The target is a cellulose binding domain-containing protein from Pseudonocardiaceae, or possibly one domain of it: MATARVTSSWQGGFQADVTVTNTGTARLNGWTVTWAKSGDQTINSLWNGRLTQTGTSVSVDDVGWNGTLAPGASGSFGYTASGATSTPELTCRVR

The starting binder is an antibody Fv, with a heavy chain (HC) and a light chain (LC): VH: EVKLEESGGGLVQPGGSMKLSCVASGFEVEYVPVNWVRQSPEKGLDWVAEIRQGVNGPVTHYAESVKGRFTISRDDSKNSVYLQMNNLRPEDTGIYYCTPKLGDLYYWGQGTLVTVSA VL: DVVMTQTPLSLPVSLGDQASISCRSSQSLTFDDVNIGLHWFLQKPGQSPKLLIYKGSNRASGVPERFSGSGSGTDFTLKISRVEAEDLGVYFCSQDLNFRWTFGGGTKLEIK

Predicted complex (target, then binder):
């Protein structure tokens, strides 16, 4: 399960944190979070994740140390974006 | 295990230059924010610079007191972060720490001493 | 820049005492009622600083339960319920919002 939270907002951009929580009963060995950018949003910086973008599709993989999650544990990444402040609908795949 | 080894400090005259290195293991410097923070008796802990991942290459931020004189950089193939310091002043004297932030957790190296004195 | 002000500068205690350190910021470190920017570090004699508390109240791994962080907005407190000899050193608060990291002046915890 993945949720986004805006942590700072300014004219023309914002910062968000994304938390990936293992809500299951088995250990996870990695995760990928994907979403579609809204409008003319541009991601400027992203940390604690491996970013891939294709068109409006954004994909973020764990970086190892934040990808192994016991049940109830969480990993996270953060990013900044230009454009209107919004929290996207996230899709989370686990391994 | 996160390990950090700072090096490159020493004695330098005012106006001189010096390059610090931080070799990291246990994580990839490309994907996390890495800072330089310095410590002196007069100023305590004093943040210097940050490098982090950006879409079109790394994004950097600098304390106002070093902007234009210091350059933070990294070499991802060597898993290393650098601080090029130019036009050094006596107030730049201190112990310089490499401090990555992995998620919510800051780590600190042992530091390397920079002394700027005539 | 966000100014961080710590009090007291020196805190002499007896072992077993409770200790309380105050940190005040020139801007709110809370976004949507969540503390997001406030972190505490301990520097023991002869060592580098180490993370103690992050985001106001979360203990870093291996930090004993006798350490607790509280507060919101611009006023934050670090408490040690029963000081032990290993707790001696200098405590720093800091904030890292908006890509600018600033530190308090430090509080030296020492034996009376």
């Amino acid at each position: 399960m993945a949720t986004a939270r805006v942590t700072s907002s300014w004219q023309g951009g914002f910062q968000a944190d994304v938390t990936v929580t293992n809500t299951g009963t088995a250990r996870l060995n990695g995760w990928t979070v994907t979403w579609a950018k809204s409008g003319d949003q541009t991601i400027n910086s992203l940390w604690n994740g491996r970013l891939t973008q294709t068109g409006t599709s954004v994909s973020v993989d764990d970086v190892g140390w934040n990808g192994t999650l016991a049940p109830g544990a969480s990993g996270s990444f953060g990013y900044t974006a230009s454009g209107a402040t919004s929290t996207p609908e996230l899709t989370c795949r686990v391994r | 295990e996160v390990k950090l080894e700072e090096s490159g400090g020493g004695l330098v005259q005012p106006g001189g230059s010096m390059k610090l290195s931080c070799v990291a293991s246990g994580f990839e410097v490309e994907y996390v924010p890495v800072n330089w923070v310095r410590q002196s008796p007069e100023k305590g802990l004093d943040w210097v610079a940050e490098i982090r991942q950006g879409v079109n290459g790394p994004v950097t931020h600098y304390a106002e007191s070093v902007k234009g004189r210091f350059t933070i950089s990294r070499d991802d193939s060597k898993n290393s972060v650098y601080l090029q310091m130019n036009n050094l002043r006596p107030e730049d004297t201190g112990i310089y720490y490499c401090t990555p932030k992995l998620g919510d957790l800051y780590y600190w190296g042992q530091g390397t001493l920079v002394t700027v004195s005539a | 820049d966000v100014v961080m002000t710590q009090t007291p500068l020196s805190l002499p205690v007896s072992l077993g005492d409770q200790a309380s350190i105050s940190c005040r910021s020139s801007q709110s470190l809370t976004f949507d009622d969540v503390n997001i920017g406030l972190h505490w570090f301990l520097q023991k004699p002869g060592q580098s600083p180490k993370l103690l508390i992050y985001k106001g109240s979360n203990r870093a791994s291996g930090v004993p339960e006798r350490f607790s962080g509280s507060g919101s907005g611009t006023d934050f407190t670090l408490k040690i319920s029963r000081v032990e000899a290993e707790d001696l050193g200098v405590y720093f608060c800091s904030q890292d919002l908006n890509f600018r990291w600033t530190f308090g002046g430090g509080t030296k915890l020492e034996i009376k």

The site is mostly strand surface. HC loops cover the target's stretch from I43 to R50 and its loop residues V63 and W65, while LC loops reach V6 to S8, W47 and T80. Numbering is sequential along each chain, with no antibody scheme. All structures and binding effects here are predictions, and none was measured. Each trial modifies the incumbent, the best design so far, and is compared with it.

Q: Trial 1 changes HC E to D at position 28, Y to N at 31 and L to D at 102. How does it fare?

A: It comes out far behind in the prediction, with no reliable binding pose. E28 forms a salt bridge with the target's R50, Y31 lies against R50 and V63, and L102 against W65. Shorter, polar side chains probably give up reach and nonpolar contact, though their effects cannot be separated.

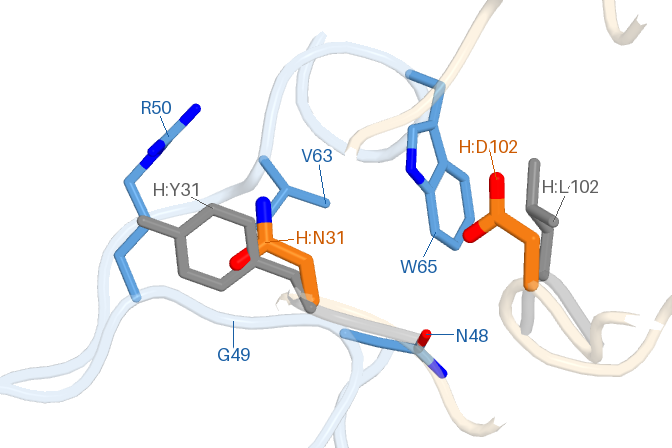
HC Y to N at 31 and L to D at 102, overlaid on the incumbent's pose, with old side chains gray, new ones orange and target residues, including R50 and W65, blue. Here and below, any dashes link polar atoms that lie close in one sampled model; some don't hold up in repeat predictions, and the text doesn't count them.

Q: What happens in trial 2, with HC G to N at position 54?

A: The prediction puts it far behind, and the complex cannot be modelled with confidence. G54 only grazes the target's N44 and S45, but its neighbours Q53 and V55 both hydrogen-bond to that strand. The loop may need glycine's small size or backbone freedom.

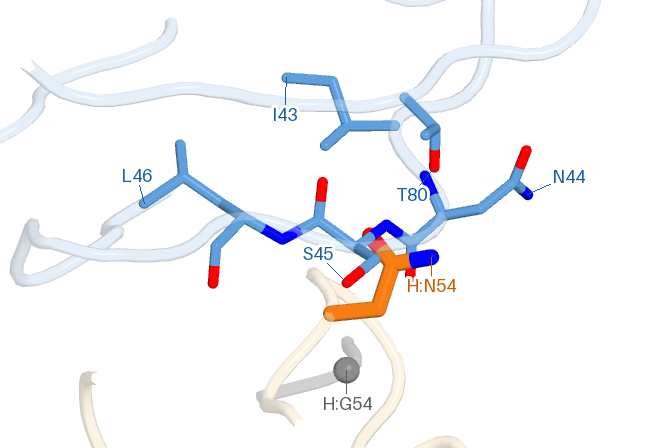
HC G to N at 54, overlaid on the incumbent's pose beside target N44 and S45.

Q: How does trial 3 do, with HC Y to I at position 31?

A: It comes out about level. Isoleucine keeps the backbone hydrogen bond to the target's N48 and the contact with V63, but leaves R50. A few contacts elsewhere also lapse. Tyrosine stays, although its hold on R50 appears dispensable.

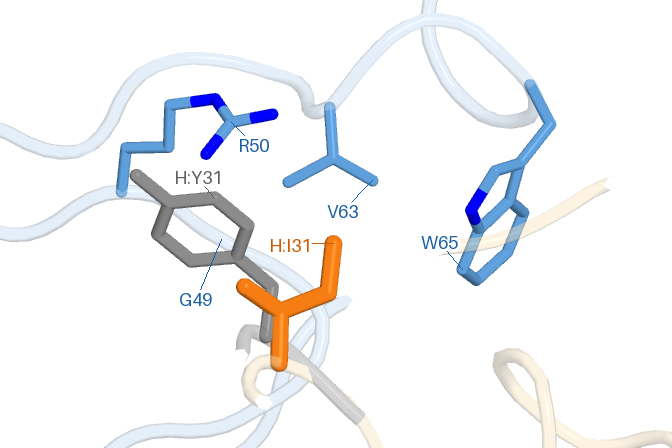
HC Y to I at 31, near target R50 and V63.

Q: Trial 4 combines HC R to L at position 52 and G to Q at 54 with LC F to M at 31. Where does it land?

A: Far behind, with no trustworthy pose. R52 rests on the target's W47, and F31 covers V6 to S8. Losing G54 is a likely cause, given trial 2, but either other replacement could contribute.

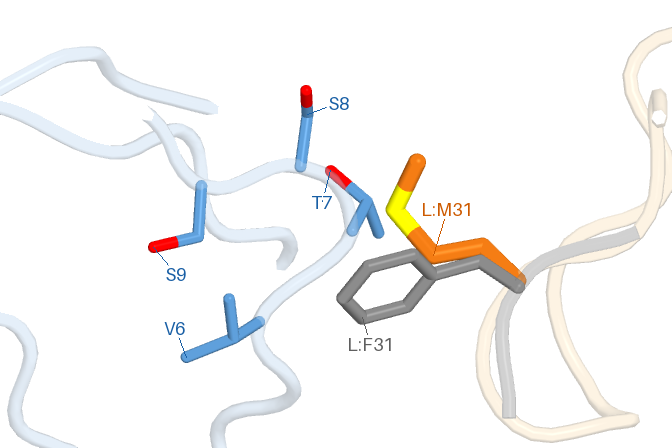
LC F to M at 31, overlaid on the incumbent's pose near target V6 to S9.

Q: What about trial 5, with HC V to S at position 32, HC G to Y at 103 and LC F to N at 99?

A: This variant falls far behind, and its placement is uncertain. V32 touches the target's W65 and F99 touches W47 and T80, so polar replacements plausibly weaken the cover over these tryptophans. Tyrosine also adds bulk where G103 skims N48 and W65.

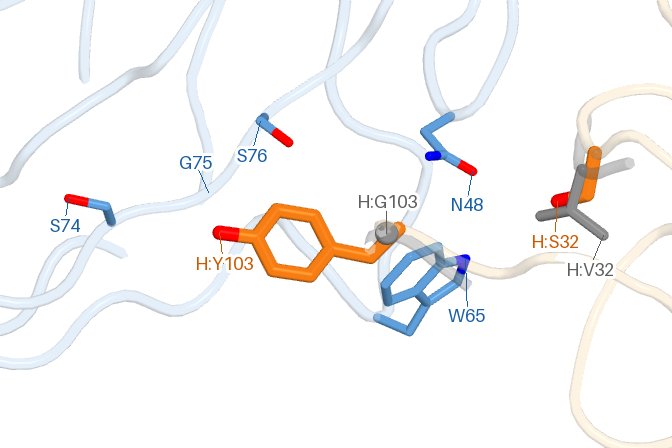
HC G to Y at 103 and V to S at 32, around target N48 and W65.

Q: In trial 6, what does HC R to F at position 52 do?

A: It comes out ahead in the prediction and becomes the incumbent. Arginine touches the target's W47, and phenylalanine touches both W47 and S45. An uncharged ring probably suits this patch, where arginine has no salt bridge. Next door, HC Q53 trades several contacts for a backbone-to-backbone hydrogen bond with the target's L46.

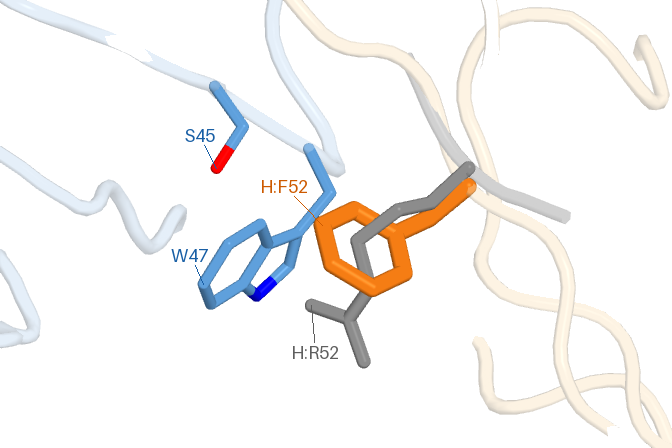
HC R to F at 52, with target S45 and W47.

Q: Trial 7 takes HC V to P at position 59, LC V to L at 34 and LC F to L at 99. What is the result?

A: The prediction is about even, so the incumbent stays. P59 gains contact with the target's S45, L34 touches R5 as valine does, and L99 loses T80. HC Q53 gains hydrogen bonds while HC V55 lets go of the target's N44, so gains and losses may cancel.

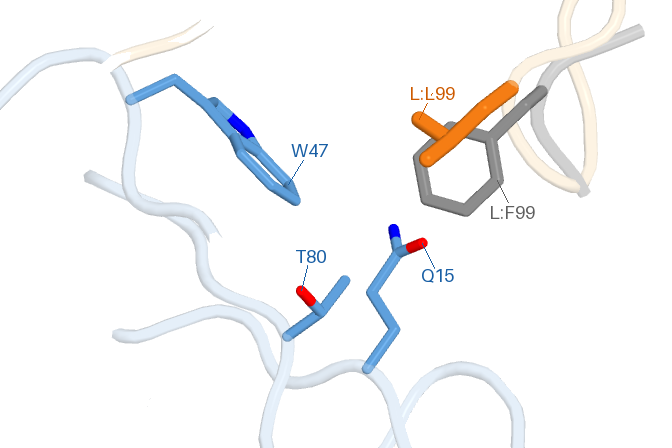
LC F to L at 99, near target Q15, W47 and T80.

Q: How does trial 8 fare, with HC Y to T at position 31, F to Q at 52 and G to L at 103?

A: It finishes far behind, without a dependable pose. The ring against the target's R50 and V63 and the ring against S45 and W47 disappear together, while leucine adds bulk near W65. Lost nonpolar contact is a plausible reason, but no replacement can be singled out.

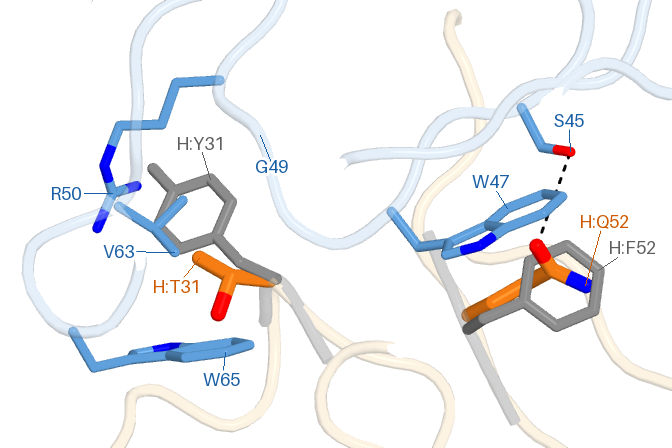
HC Y to T at 31 and F to Q at 52, near target W47, R50 and V63.

Q: And trial 9, with HC L to H at position 102, LC F to L at 31 and LC F to N at 99?

A: The design comes out far behind, and no convincing complex emerges. The original residues touch the target's W65, V6 and T7, and T80, respectively. N99 also features in trial 5, which casts suspicion on it without isolating it.

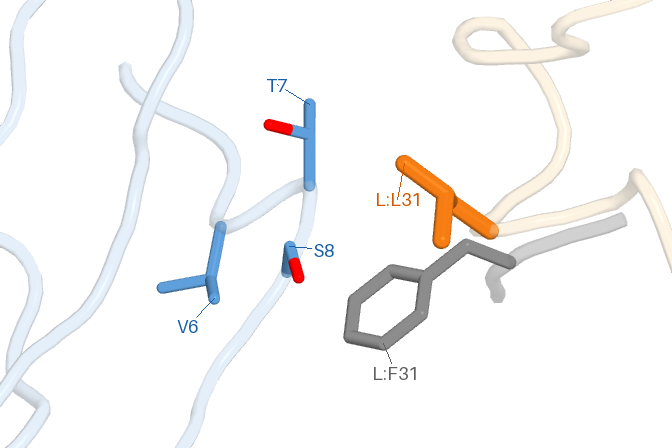
LC F to L at 31, overlaid on the incumbent's pose near target V6 to S8.

Q: Trial 10 changes HC G to D at position 103, LC F to V at 31 and LC D to E at 32. What follows?

A: It comes out ahead, and the replacements all carry forward. Where glycine makes only glancing contact, D103 lies against the target's W65, G75 and S76 and hydrogen-bonds to N66 and S76. V31 leaves V6 and T7 for R5, and the longer E32 reaches R5 with a salt bridge. These polar partners plausibly outweigh a lost hydrogen bond from HC Y31 to the target's R50, though the credit cannot be divided.

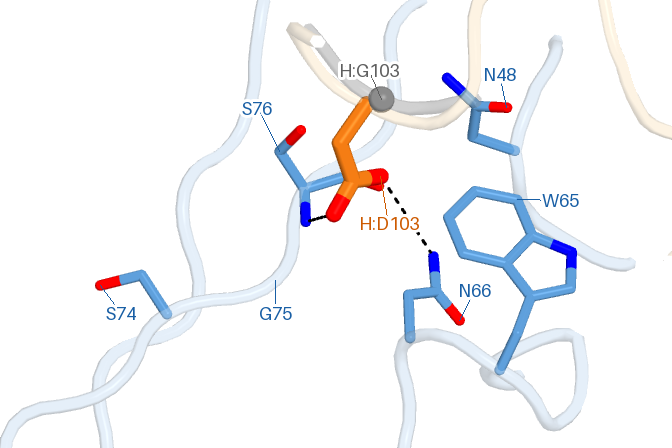
HC G to D at 103, among target W65, N66, G75 and S76.

Q: What comes of trial 11, with LC V to Y at position 31, D to G at 33 and I to F at 36?

A: The prediction places it behind the incumbent. Y31 touches the target's V6 instead of R5, F36 adds R5 to isoleucine's contact with T7, and position 33 stays out of steady contact. LC E32 loses its salt bridge and HC D103 its bond to the target's N66, which may explain the setback.

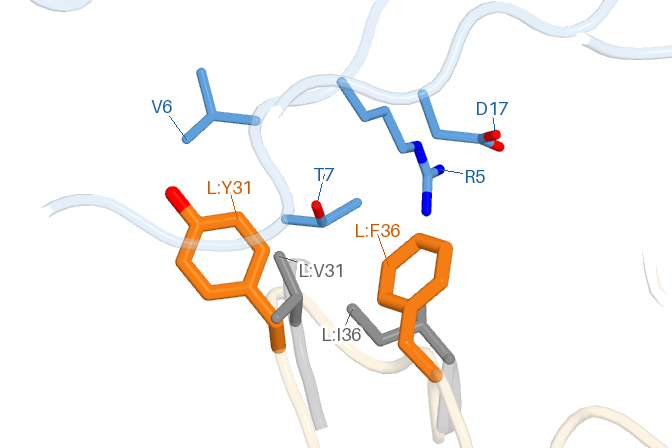
LC I to F at 36 and V to Y at 31, along target R5 to T7.

Q: How does trial 12 compare, with HC Q to N at position 53, LC I to F at 36 and LC G to H at 37?

A: It moves ahead in the prediction and is the new incumbent. N53 keeps the backbone bond to the target's L46. F36 spans R5 and T7, and H37 hydrogen-bonds to the T7 backbone, where glycine has no steady contact. Meanwhile LC V31 and V34 leave R5, and HC D104 sits near the like-charged target D17. Since F36 also appears in trial 11, the gain may depend on its companions.

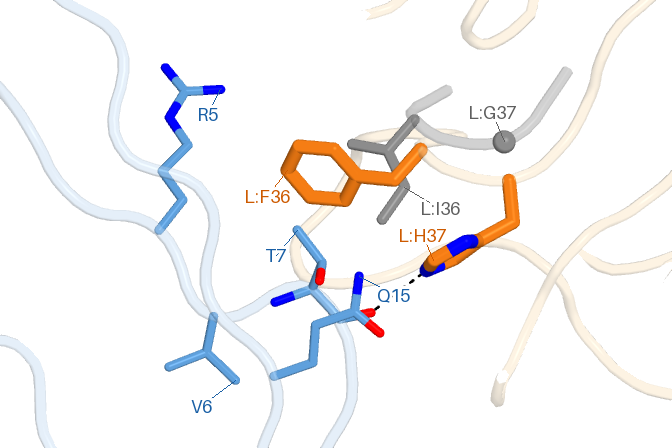
LC I to F at 36 and G to H at 37, near target R5 and T7.

Q: Trial 13 tries LC V to Y at position 31, D to G at 33 and N to P at 35. How does it do?

A: It draws about level and is not kept. V31 now touches the target's T7, and tyrosine extends this to V6 and S8, but LC N98 loses its hydrogen bond to S8. Positions 33 and 35 make no steady contact before or after.

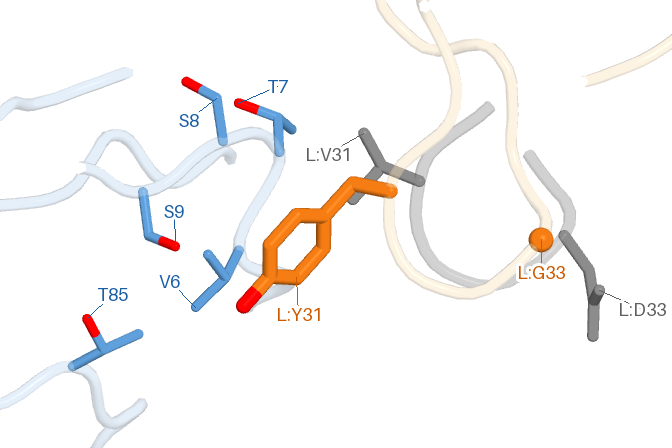
LC V to Y at 31 and D to G at 33, near target V6 to S9.

Q: What does LC V to Y at position 31 do alone, in trial 14?

A: It leaves the prediction essentially unchanged, and valine stays. The ring covers the target's V6 to S9, yet the hydrogen bonds from LC N98 to S8 and HC D103 to N66 lapse. The wider contact seems only to offset these losses.

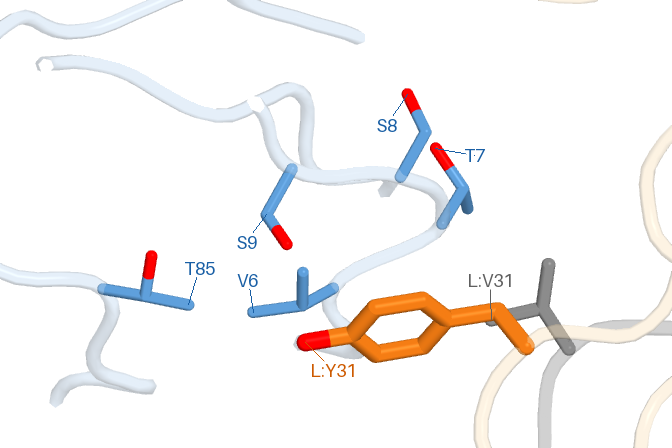
LC V to Y at 31, along target V6 to S9.

Q: Where does trial 15 end up, with HC G to F at position 54, HC D to N at 103 and LC L to I at 97?

A: It comes out far behind. F54 presses against the target's N44 and S45, and HC N53 loses its backbone bond to L46. N103 bonds to S76 but not N66, and position 97 remains marginal, near S8. Disturbing the glycine loop fits trial 2, although the lost charge at 103 may also matter.

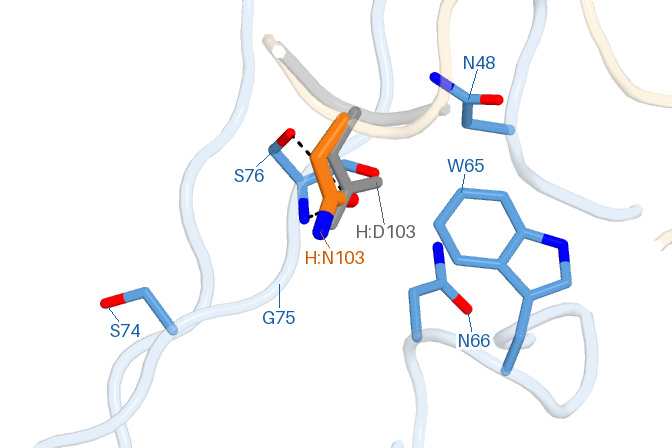
HC D to N at 103, near target W65, N66 and S76.

Q: Trial 16 joins LC V to Y at position 31, E to N at 32 and D to G at 33. What happens?

A: The prediction leaves it far behind. Y31 keeps the target's T7, N32 brushes R5, and G33 makes no steady contact. Elsewhere LC F36 loses R5 and T7, and HC D103 loses N66. The combination may reshape the LC loop that carries F36.

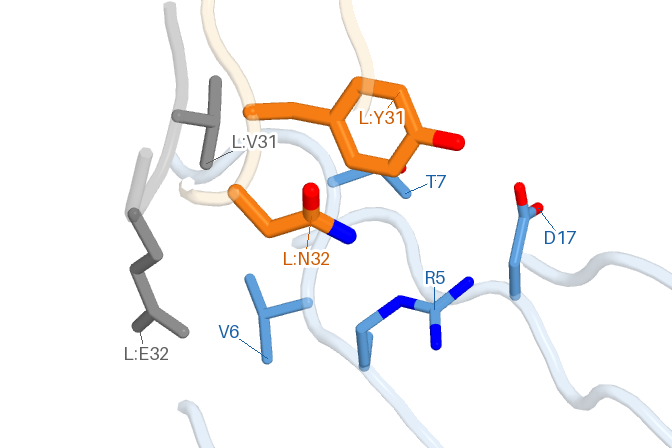
LC V to Y at 31 and E to N at 32, near target R5 to T7.

Q: How does LC E to N at position 32 fare alone, in trial 17?

A: Neither ahead nor behind, so the incumbent stays. E32 no longer holds the target's R5 steadily, and asparagine merely skims V6, so little is exchanged. Trial 16's drop therefore seems to involve G33 or the combination.

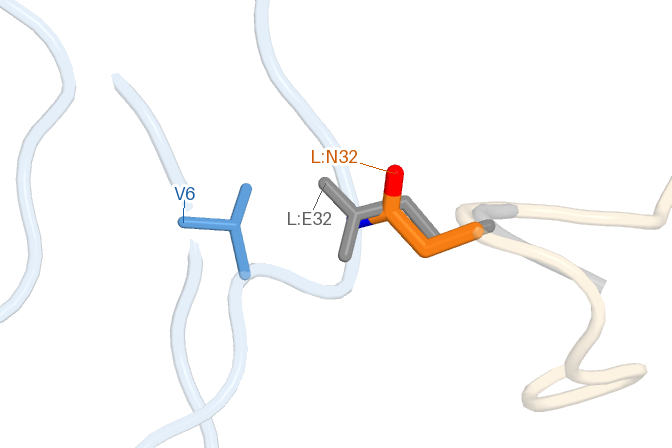
LC E to N at 32, beside target V6.

The best design is that of trial 12, far ahead of the start in the prediction and with a confidently modelled interface: VH: EVKLEESGGGLVQPGGSMKLSCVASGFEVEYVPVNWVRQSPEKGLDWVAEIFNGVNGPVTHYAESVKGRFTISRDDSKNSVYLQMNNLRPEDTGIYYCTPKLDDLYYWGQGTLVTVSA VL: DVVMTQTPLSLPVSLGDQASISCRSSQSLTVEDVNFHLHWFLQKPGQSPKLLIYKGSNRASGVPERFSGSGSGTDFTLKISRVEAEDLGVYFCSQDLNFRWTFGGGTKLEIK

It carries HC F52, N53 and D103, and LC V31, E32, F36 and H37.

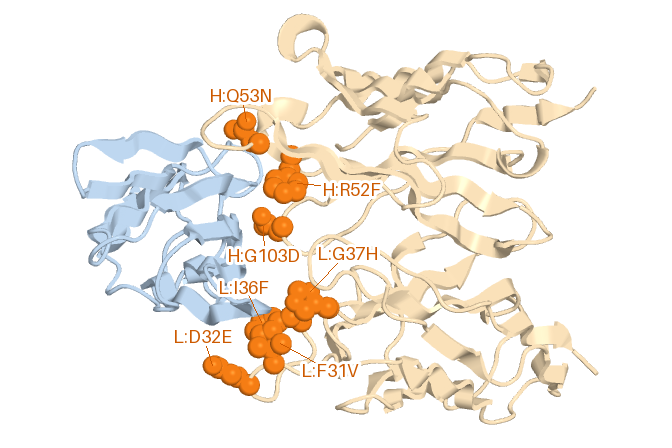
The final complex, with the target pale blue, the binder pale orange and side chains that differ from the start as orange spheres.

The predictions favor nonpolar cover for the target's tryptophans: HC P33, HC F52 and LC F99 at W47, and HC F27, V32 and L102 at W65. Phenylalanine at HC 52 is the one gain isolated by a trial. HC 31, 53 and 55 supply backbone hydrogen bonds to the target's N48, L46 and N44, with some side-chain freedom at 31 and 53.

They also favor designs with a short acid at HC 103, facing the target's N66 and S76, and with an aromatic residue at LC 36 and a hydrogen-bonding one at LC 37, along the target's R5 to T7. LC N98 bonds to the target's S8. Extra bulk at LC 31 brings no predicted gain, and the acid at LC 32 appears optional in the final design.

The clearest thing to avoid is replacing HC G54. On the weaker evidence of combined replacements, the predictions also discourage polar residues at HC 32, HC 102 and LC 99, bulky ones at HC 103, and removing both acids at LC 32 and 33.